# Minibinder mutations against bacterial ribosomal protein uS5

The target is the bacterial small ribosomal subunit protein uS5.

Target sequence: MAAAGGRGGRGGRGRGREEERSPYEEKVVAINRVAKVVKGGRRFSFTALVVVGDGEGTVGVGYGKAKEVPAAIQKGVEEGKKNLFKVPMIQRTIVHEVTARDDAGWVVLKPAAPGTGVIAGGPMRAVLESAGIGDVLAKSMGTANALNVVGATVSALKSLRWPEEVARLRDVELEEILPRKMLENMKAPTDA

Starting binder sequence: DEDLSDEELQALFEAALQFFIDKIKDSDDPHEKKLRKALKKMKGREFDNFDGVEGVRNTLELVFLSAYLPGDDPDAEEKYERELERLWREFQSQ

The predicted pose of the binder on its target:
Amino acid sequence: MAAAGGRGGRGGRGRGREEERSPYEEKVVAINRVAKVVKGGRRFSFTALVVVGDGEGTVGVGYGKAKEVPAAIQKGVEEGKKNLFKVPMIQRTIVHEVTARDDAGWVVLKPAAPGTGVIAGGPMRAVLESAGIGDVLAKSMGTANALNVVGATVSALKSLRWPEEVARLRDVELEEILPRKMLENMKAPTDA
Amino acid sequence: DEDLSDEELQALFEAALQFFIDKIKDSDDPHEKKLRKALKKMKGREFDNFDGVEGVRNTLELVFLSAYLPGDDPDAEEKYERELERLWREFQSQ
């Protein structure tokens, strides 16, 4: 499809549509071959793990399967766009520490100070950066399988809650919930 | 031998795609016709975890595989490997 600017990342019409830029960037994290043994031989399919995000707090993950690689990617893009969710962030980091599991995947995400960068393995990094997180400490403690790691990362991000929401539900002050560094970021904008 | 950045690896991927598309544009081979269509559909796709230059090649290999294996050609697996090796070598020699 057209390679013209503006809509380079869309999954569709061969991409050229054409107007202003899509708000979502699309990243392919993994492509795998899947074989099935059937009577008379093997059949192959392809899977694509795709992350979509606006870099401003919205991210989604899709897992497409098809008989051809480009079709698997497109299905992953479409599923990712259907699964978009918002990530609670303060400035460039997540609102609180979180741990999550998805099957054999096990991740821990911790807020980080401005300037730290995204300290994460590849599959986690793709999700975190696409969400617009700029400072975070992330550790994978289970399998290295990209699907499970991404799944656990998404689960962790979905479990984040806005601090004001948590404080209200628990009838406590905001200061009782947040790490000190996070509170300083919220109360006093830093000049630089 | 160089440590290429993610942006440089992405540019390498795009350059390889275009090189292969151009090299097979007039082929009468049914496999290469399907390959060309698949390669064109890969243009503009961003990848975030290429593991070096070998990672770029391995991703392209899956595209070749997907173009060659649907069908009844008993030699398809050998053919896609040979074609990938040929085109990749030619790309790297420029």

All structures and binding outcomes here are computer predictions, not measurements.

## Trial 1

Problem: What does p.Glu46Trp/p.Phe47Val/p.Asn49Tyr do to the starting binder?

Solution: The variant is predicted to bind much worse. The original binder loop lies along target strand residues Lys27, Val28, Val29 and Ile31. The variant cannot be placed reliably, and no single mutation can be blamed.

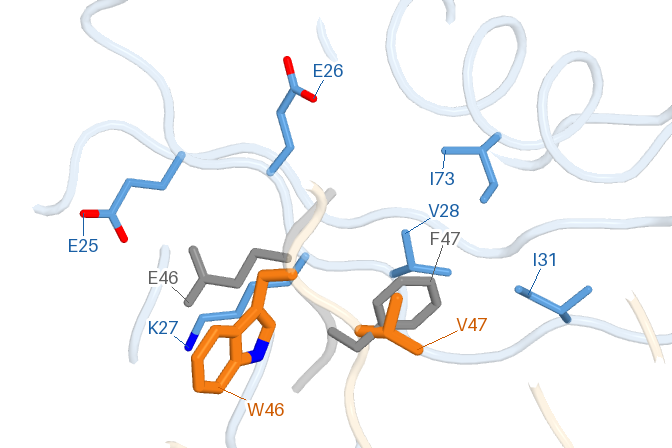
Mutations p.Glu46Trp/p.Phe47Val near target Lys27, Val28 and Ile31, with old side chains gray, new ones orange and target residues blue. Dashes in these pictures mark polar contacts in a single prediction; the description keeps to bonds found in a majority of the models.

## Trial 2

Problem: How does p.Ser66Leu, in the binder's third helix, affect binding?

Solution: It is predicted to weaken binding greatly. The serine rests against target Phe46, and with leucine no dependable complex emerges. There may be room here only for a small side chain.

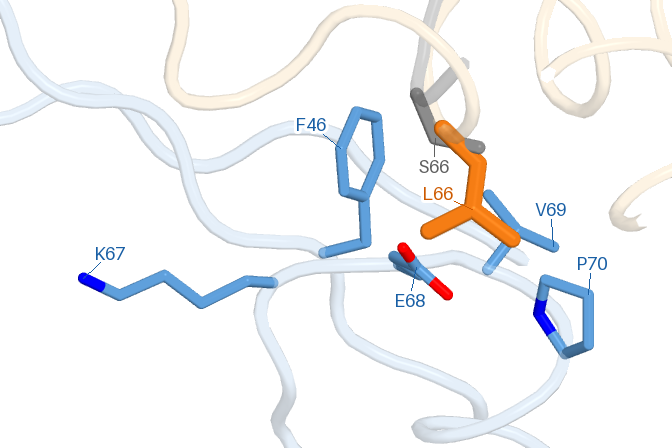
Mutation p.Ser66Leu, overlaid on the earlier pose, near target Phe46, Glu68 and Val69.

## Trial 3

Problem: How does the binder fare with p.Gly44Met/p.Asn49Asp/p.Ser66Asn?

Solution: It is a far poorer predicted binder, with no reliable placement. Originally, binder Gly44 has no steady contact, Asn49 hydrogen-bonds to the backbone of target Val29, and binder Ser66 meets target Phe46. Enlarging Ser66 is again a possible cause.

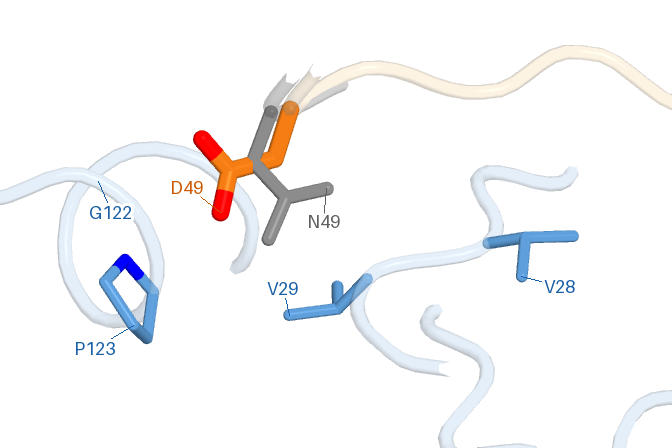
Mutation p.Asn49Asp, overlaid on the earlier pose, near target Val29 and Gly122.

## Trial 4

Problem: What follows from p.Glu46Val in the binder's loop?

Solution: The variant is predicted to bind much better and becomes the best design so far. Valine keeps the backbone hydrogen bond to target Val28 while removing a negative charge near target Glu25. Relief of that repulsion, and valine's preference for an extended backbone, may explain the gain. Binder Lys34 also gains a salt bridge to target Glu68.

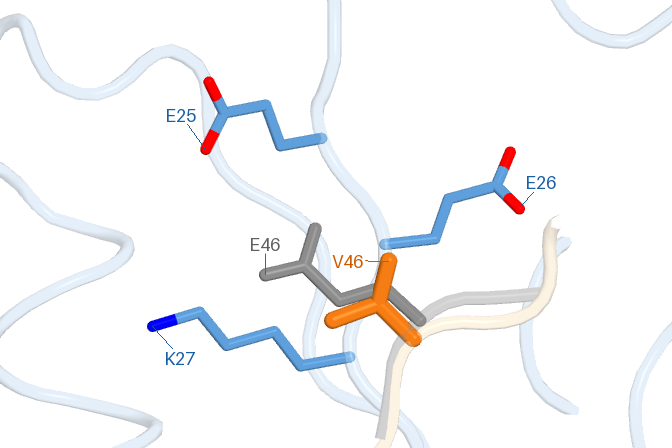
Mutation p.Glu46Val near target Glu25, Glu26 and Lys27.

## Trial 5

Problem: With binder Val46 retained, what does p.Met42Ile/p.Phe47Ile/p.Glu77Thr do?

Solution: The combination is predicted to be harmful. The binder shifts, and its residue 42 loses target Ile73, residue 47 loses target Ile31, and residue 77 loses a salt bridge to target Arg42. The isoleucines may lack the reach of methionine and phenylalanine.

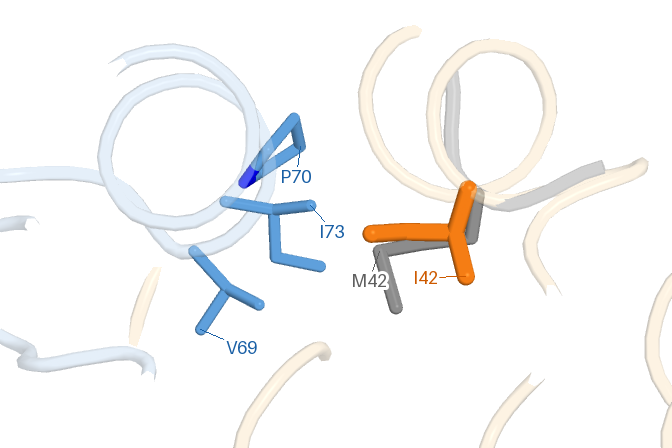
Mutation p.Met42Ile near target Val69, Pro70 and Ile73, with the old binder overlaid on the new pose.

## Trial 6

Problem: What is the effect of p.Lys41Glu/p.Met42Arg/p.Leu69Ile?

Solution: Predicted binding is much worse, with no trustworthy complex. Beforehand, binder Lys41 and Met42 together cover target Val69, Pro70 and Ile73, while binder Leu69 touches target Phe44. Arginine probably suits that nonpolar patch poorly, and the new glutamate may repel target Glu68.

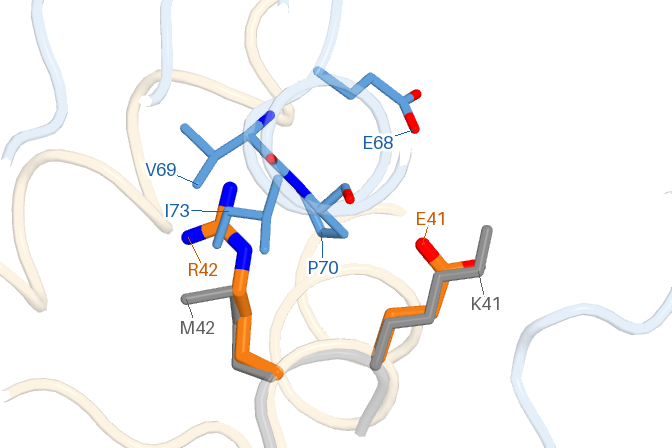
Mutations p.Lys41Glu/p.Met42Arg, overlaid on the earlier pose, near target Glu68, Pro70 and Ile73.

## Trial 7

Problem: How does p.Arg45Phe/p.Asn49Leu/p.Val63Ile compare with the best design so far?

Solution: It is a better predicted binder, and all three mutations carry forward. Binder Phe45 gives up arginine's polar links to target Glu26 and Gln74 and lies on target Pro70 and Ile73. Binder Leu49 spreads over target Val28 through Ile31, where asparagine only grazed Val29, while binder Ile63 loosens its contact with target Val69. Added nonpolar contact may outweigh the losses.

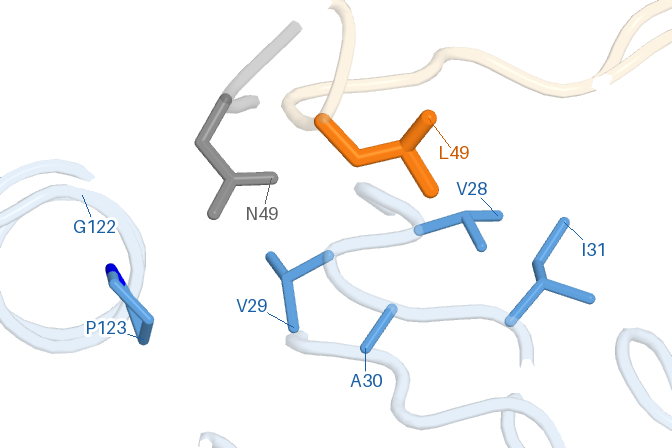
Mutation p.Asn49Leu near target Val28, Val29, Ala30 and Ile31.

## Trial 8

Problem: What happens with p.Phe45Arg/p.Leu49Asn/p.Leu65Ala?

Solution: The set is predicted to be harmless but brings no gain, so it is not kept. Binder Arg45 regains target Glu26 and Gln74, and binder Asn49 trades strand packing for target Gly122. Binder Ala65 keeps target Phe46 but loses Arg33 and Phe44. Gains and losses may cancel.

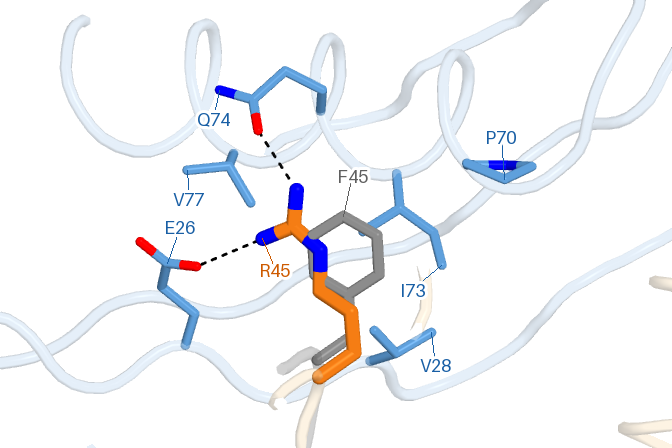
Mutation p.Phe45Arg near target Glu26, Ile73 and Gln74.

## Trial 9

Problem: What does the loop mutation p.Asp48Pro do alone?

Solution: Predicted binding is about the same, and the mutation is not kept. Proline still touches target Lys27 and removes a negative charge near target Glu129. Lacking an amide hydrogen, it also loses the backbone hydrogen bond to target Val28, which may offset the benefit.

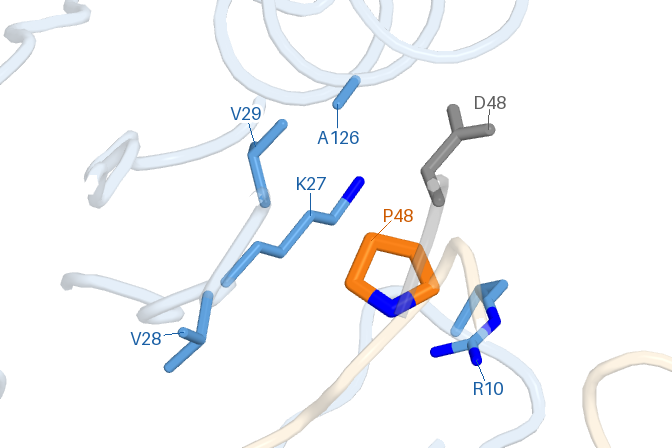
Mutation p.Asp48Pro near target Lys27, Val28 and Ala126.

## Trial 10

Problem: How does the binder's third helix respond to p.Leu65Asp?

Solution: The mutation is predicted to be harmless, and the best design so far stands. Aspartate loses target Phe44, still touches target Arg33 and Phe46, and adds a salt bridge to that arginine. The charge pair plausibly compensates for lost packing.

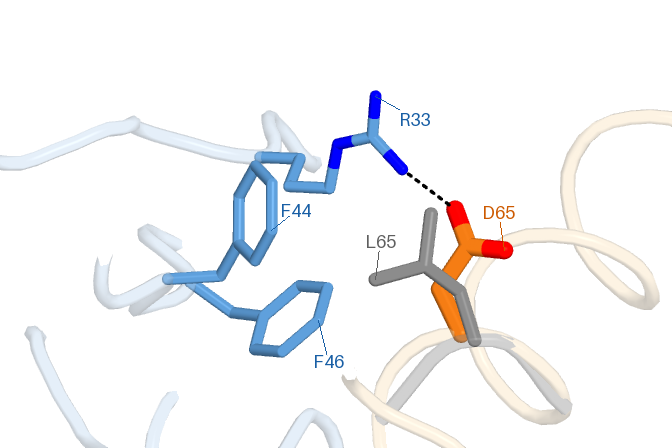
Mutation p.Leu65Asp near target Arg33, Phe44 and Phe46.

## Trial 11

Problem: What results from p.Met42Leu/p.Asp48Pro/p.Leu65Ala?

Solution: Predicted binding hardly changes, and nothing carries forward. Binder Leu42 retains only target Pro70, binder Pro48 only target Lys27, and binder Ala65 only target Phe46. Although binder Leu49 picks up target Gly122 and Pro123, the contacts do not readily explain why the losses cost so little.

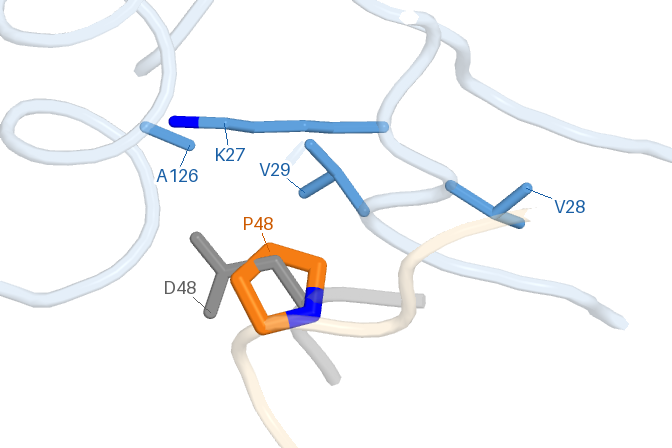
Mutation p.Asp48Pro near target Lys27, Val28 and Val29.

## Trial 12

Problem: How does the combination p.Phe45Arg/p.Asp48Pro/p.Leu49Asn fare?

Solution: It is predicted to strengthen binding and gives the new best design so far. The binder shifts, its Arg45 forming a salt bridge with target Glu26 and a hydrogen bond with target Gln74. Binder Pro48 rests on target Lys27, and binder Asn49 hydrogen-bonds to the backbone of target Val29. Proline alone is neutral, as are the two reversions alongside p.Leu65Ala. Proline may help position the polar residues, though retaining binder Leu65 could also matter.

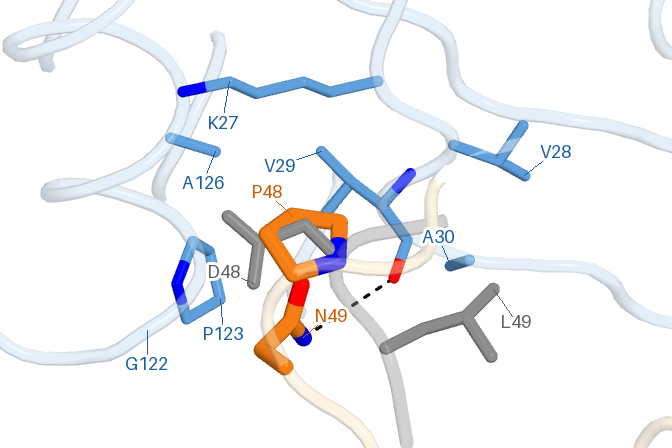
Mutations p.Asp48Pro/p.Leu49Asn near target Lys27, Val29 and Gly122.

## Trial 13

Problem: From this design, what does p.Arg45Leu/p.Phe47Val/p.Asn49Leu do?

Solution: The variant is predicted to bind far worse. Binder Leu45 loses target Glu26, Ile73 and Gln74, binder Val47 only brushes target Val28, and binder Leu49 finds no steady partner. The backbone bond between binder Val46 and target Val28 also disappears, suggesting that the loop slips along or off the strand.

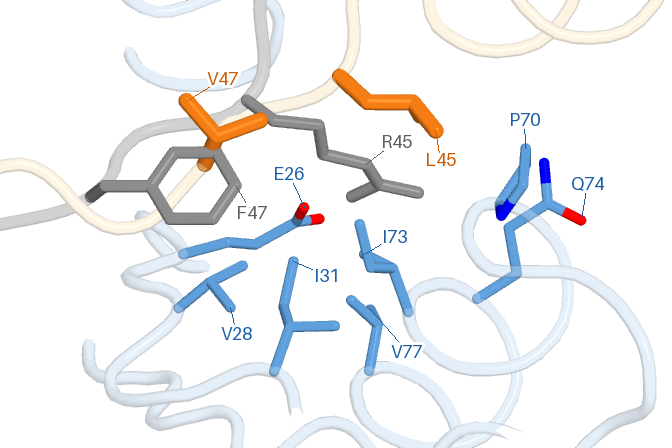
Mutations p.Arg45Leu/p.Phe47Val near target Glu26, Val28, Ile31 and Ile73.

## Trial 14

Problem: What is the outcome of p.Leu62Trp/p.Leu65Phe/p.Glu77Ile?

Solution: The set is predicted to be very harmful. Both aromatic residues keep the leucines' partners, and binder Trp62 adds target Phe46. Binder Leu69 loses target Phe44, as does residue 77, which only grazed it. These small changes do not explain so large a drop, though crowding is possible.

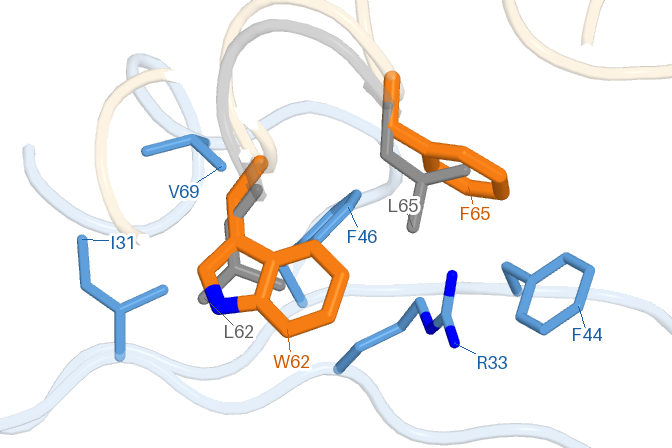
Mutations p.Leu62Trp/p.Leu65Phe near target Ile31, Arg33, Phe44 and Phe46.

## Trial 15

Problem: How does the binder's loop respond to p.Arg45Tyr/p.Val46Gln/p.Asn49Tyr?

Solution: The result is a poorer predicted binder in a shifted position. Binder Gln46 keeps the backbone bond to target Val28, and both tyrosines add packing. However, the salt bridge to target Glu26 and the hydrogen bond to target Val29 vanish, which may cost more than the packing returns.

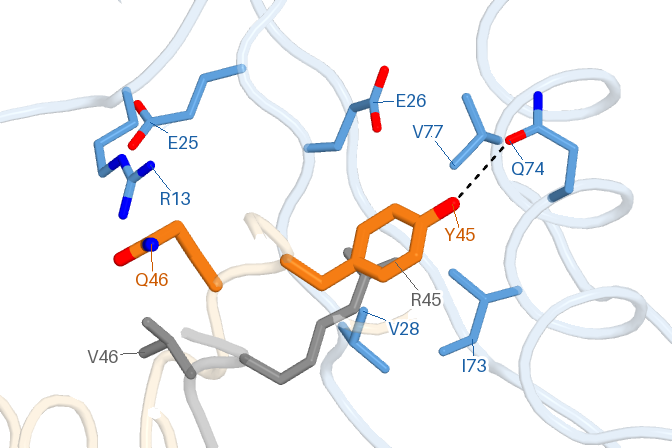
Mutations p.Arg45Tyr/p.Val46Gln near target Glu26, Val28 and Gln74.

## Trial 16

Problem: What does p.Met42Ala/p.Asn49Asp/p.Glu77Gln do?

Solution: It is predicted to weaken binding sharply, leaving no credible placement. Alanine probably cannot cover target Val69, Pro70 and Ile73 as methionine does. Aspartate lacks the side-chain donor that asparagine can offer the backbone of target Val29. Binder Glu77 has only a glancing contact to lose, with target Phe44.

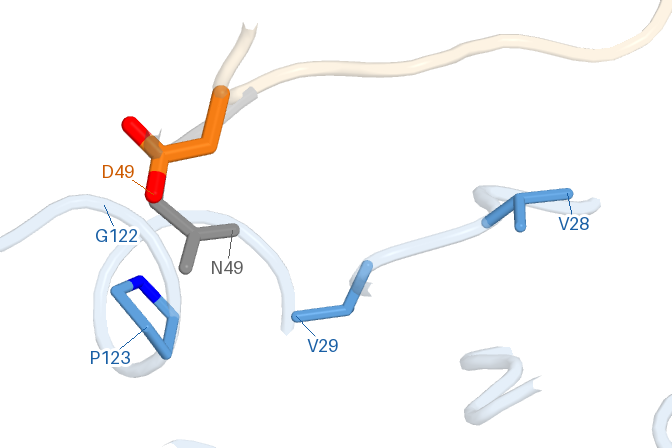
Mutation p.Asn49Asp near target Val29, Gly122 and Pro123.

## Trial 17

Problem: How does p.Val46Tyr/p.Phe47Lys/p.Leu65Phe fare?

Solution: The variant is predicted to bind much worse and cannot be positioned with confidence. Lysine seems a poor substitute for a ring lying on nonpolar target Val28 and Ile31. Added bulk at binder positions 46 and 65 may contribute too.

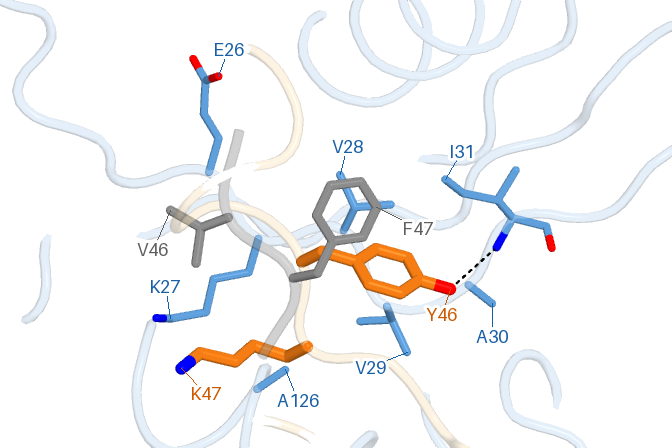
Mutations p.Val46Tyr/p.Phe47Lys near target Lys27, Val28 and Ile31.

## Trial 18

Problem: What follows from p.Ala38Glu/p.Arg45Ile/p.Phe47Thr?

Solution: This is a far poorer predicted binder. Binder residue 38, previously just brushing target Pro70, now brings a like charge close to target Glu68. Binder Ile45 loses the polar links to target Glu26 and Gln74, while binder Thr47 loses target Ile31 and scarcely reaches Val28. Any of these could contribute.

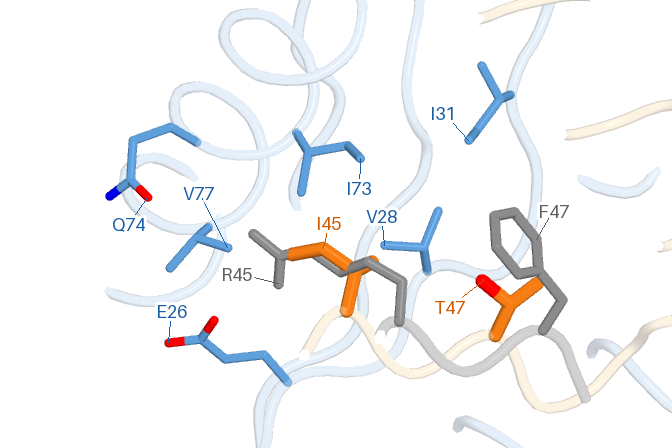
Mutations p.Arg45Ile/p.Phe47Thr near target Glu26, Val28, Ile31 and Ile73.

## What this target wants from a binder

The best design overall comes from trial 12. It differs from the start by p.Glu46Val/p.Asp48Pro/p.Val63Ile and is predicted to bind far better, with a confidently modelled interface.

Final sequence: DEDLSDEELQALFEAALQFFIDKIKDSDDPHEKKLRKALKKMKGRVFPNFDGVEGVRNTLELIFLSAYLPGDDPDAEEKYERELERLWREFQSQ

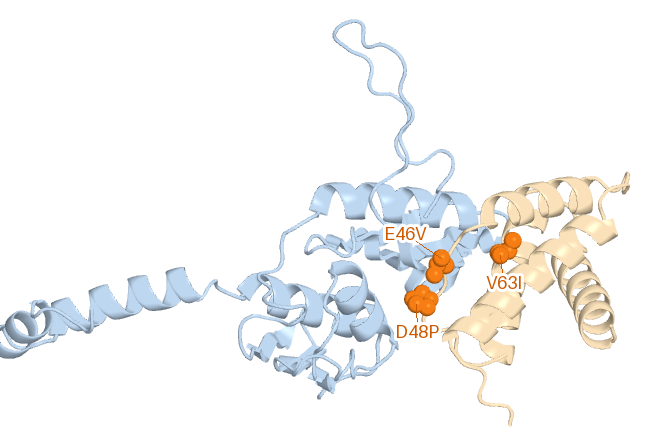
The final complex, with the target pale blue, the binder pale orange and side chains that differ from the start as orange spheres.

The predictions favor a binder loop, residues 45 to 49, that follows the target strand around Val28. Valine in place of glutamate at binder position 46 is the only gain traced to a single mutation. Binder Phe47 supplies a large nonpolar surface for target Val28 and Ile31, and every variant replacing it fares worse, though always alongside other mutations. Binder Arg45, Pro48 and Asn49 do best together, supplying a salt bridge, a constrained backbone and hydrogen bonds, while Phe45 with Leu49 is a workable nonpolar alternative.

On the binder's helices, the predictions favor a nonpolar residue at 42, methionine or leucine, facing target Pro70, and a small serine at 66 against target Phe46. Binder Leu62, Leu65 and Leu69 cover target Ile31, Arg33, Phe44 and Phe46, with position 65 also accepting alanine or aspartate. Binder Ile63 meets target Val69, though its own contribution is untested.

The predictions argue against enlarging binder Ser66. Less certainly, because the mutations come in groups, they also disfavor shrinking or charging binder Phe47, alanine or arginine at 42, aspartate at 49, aromatic bulk at 62 and 65, and acidic side chains near target Glu68.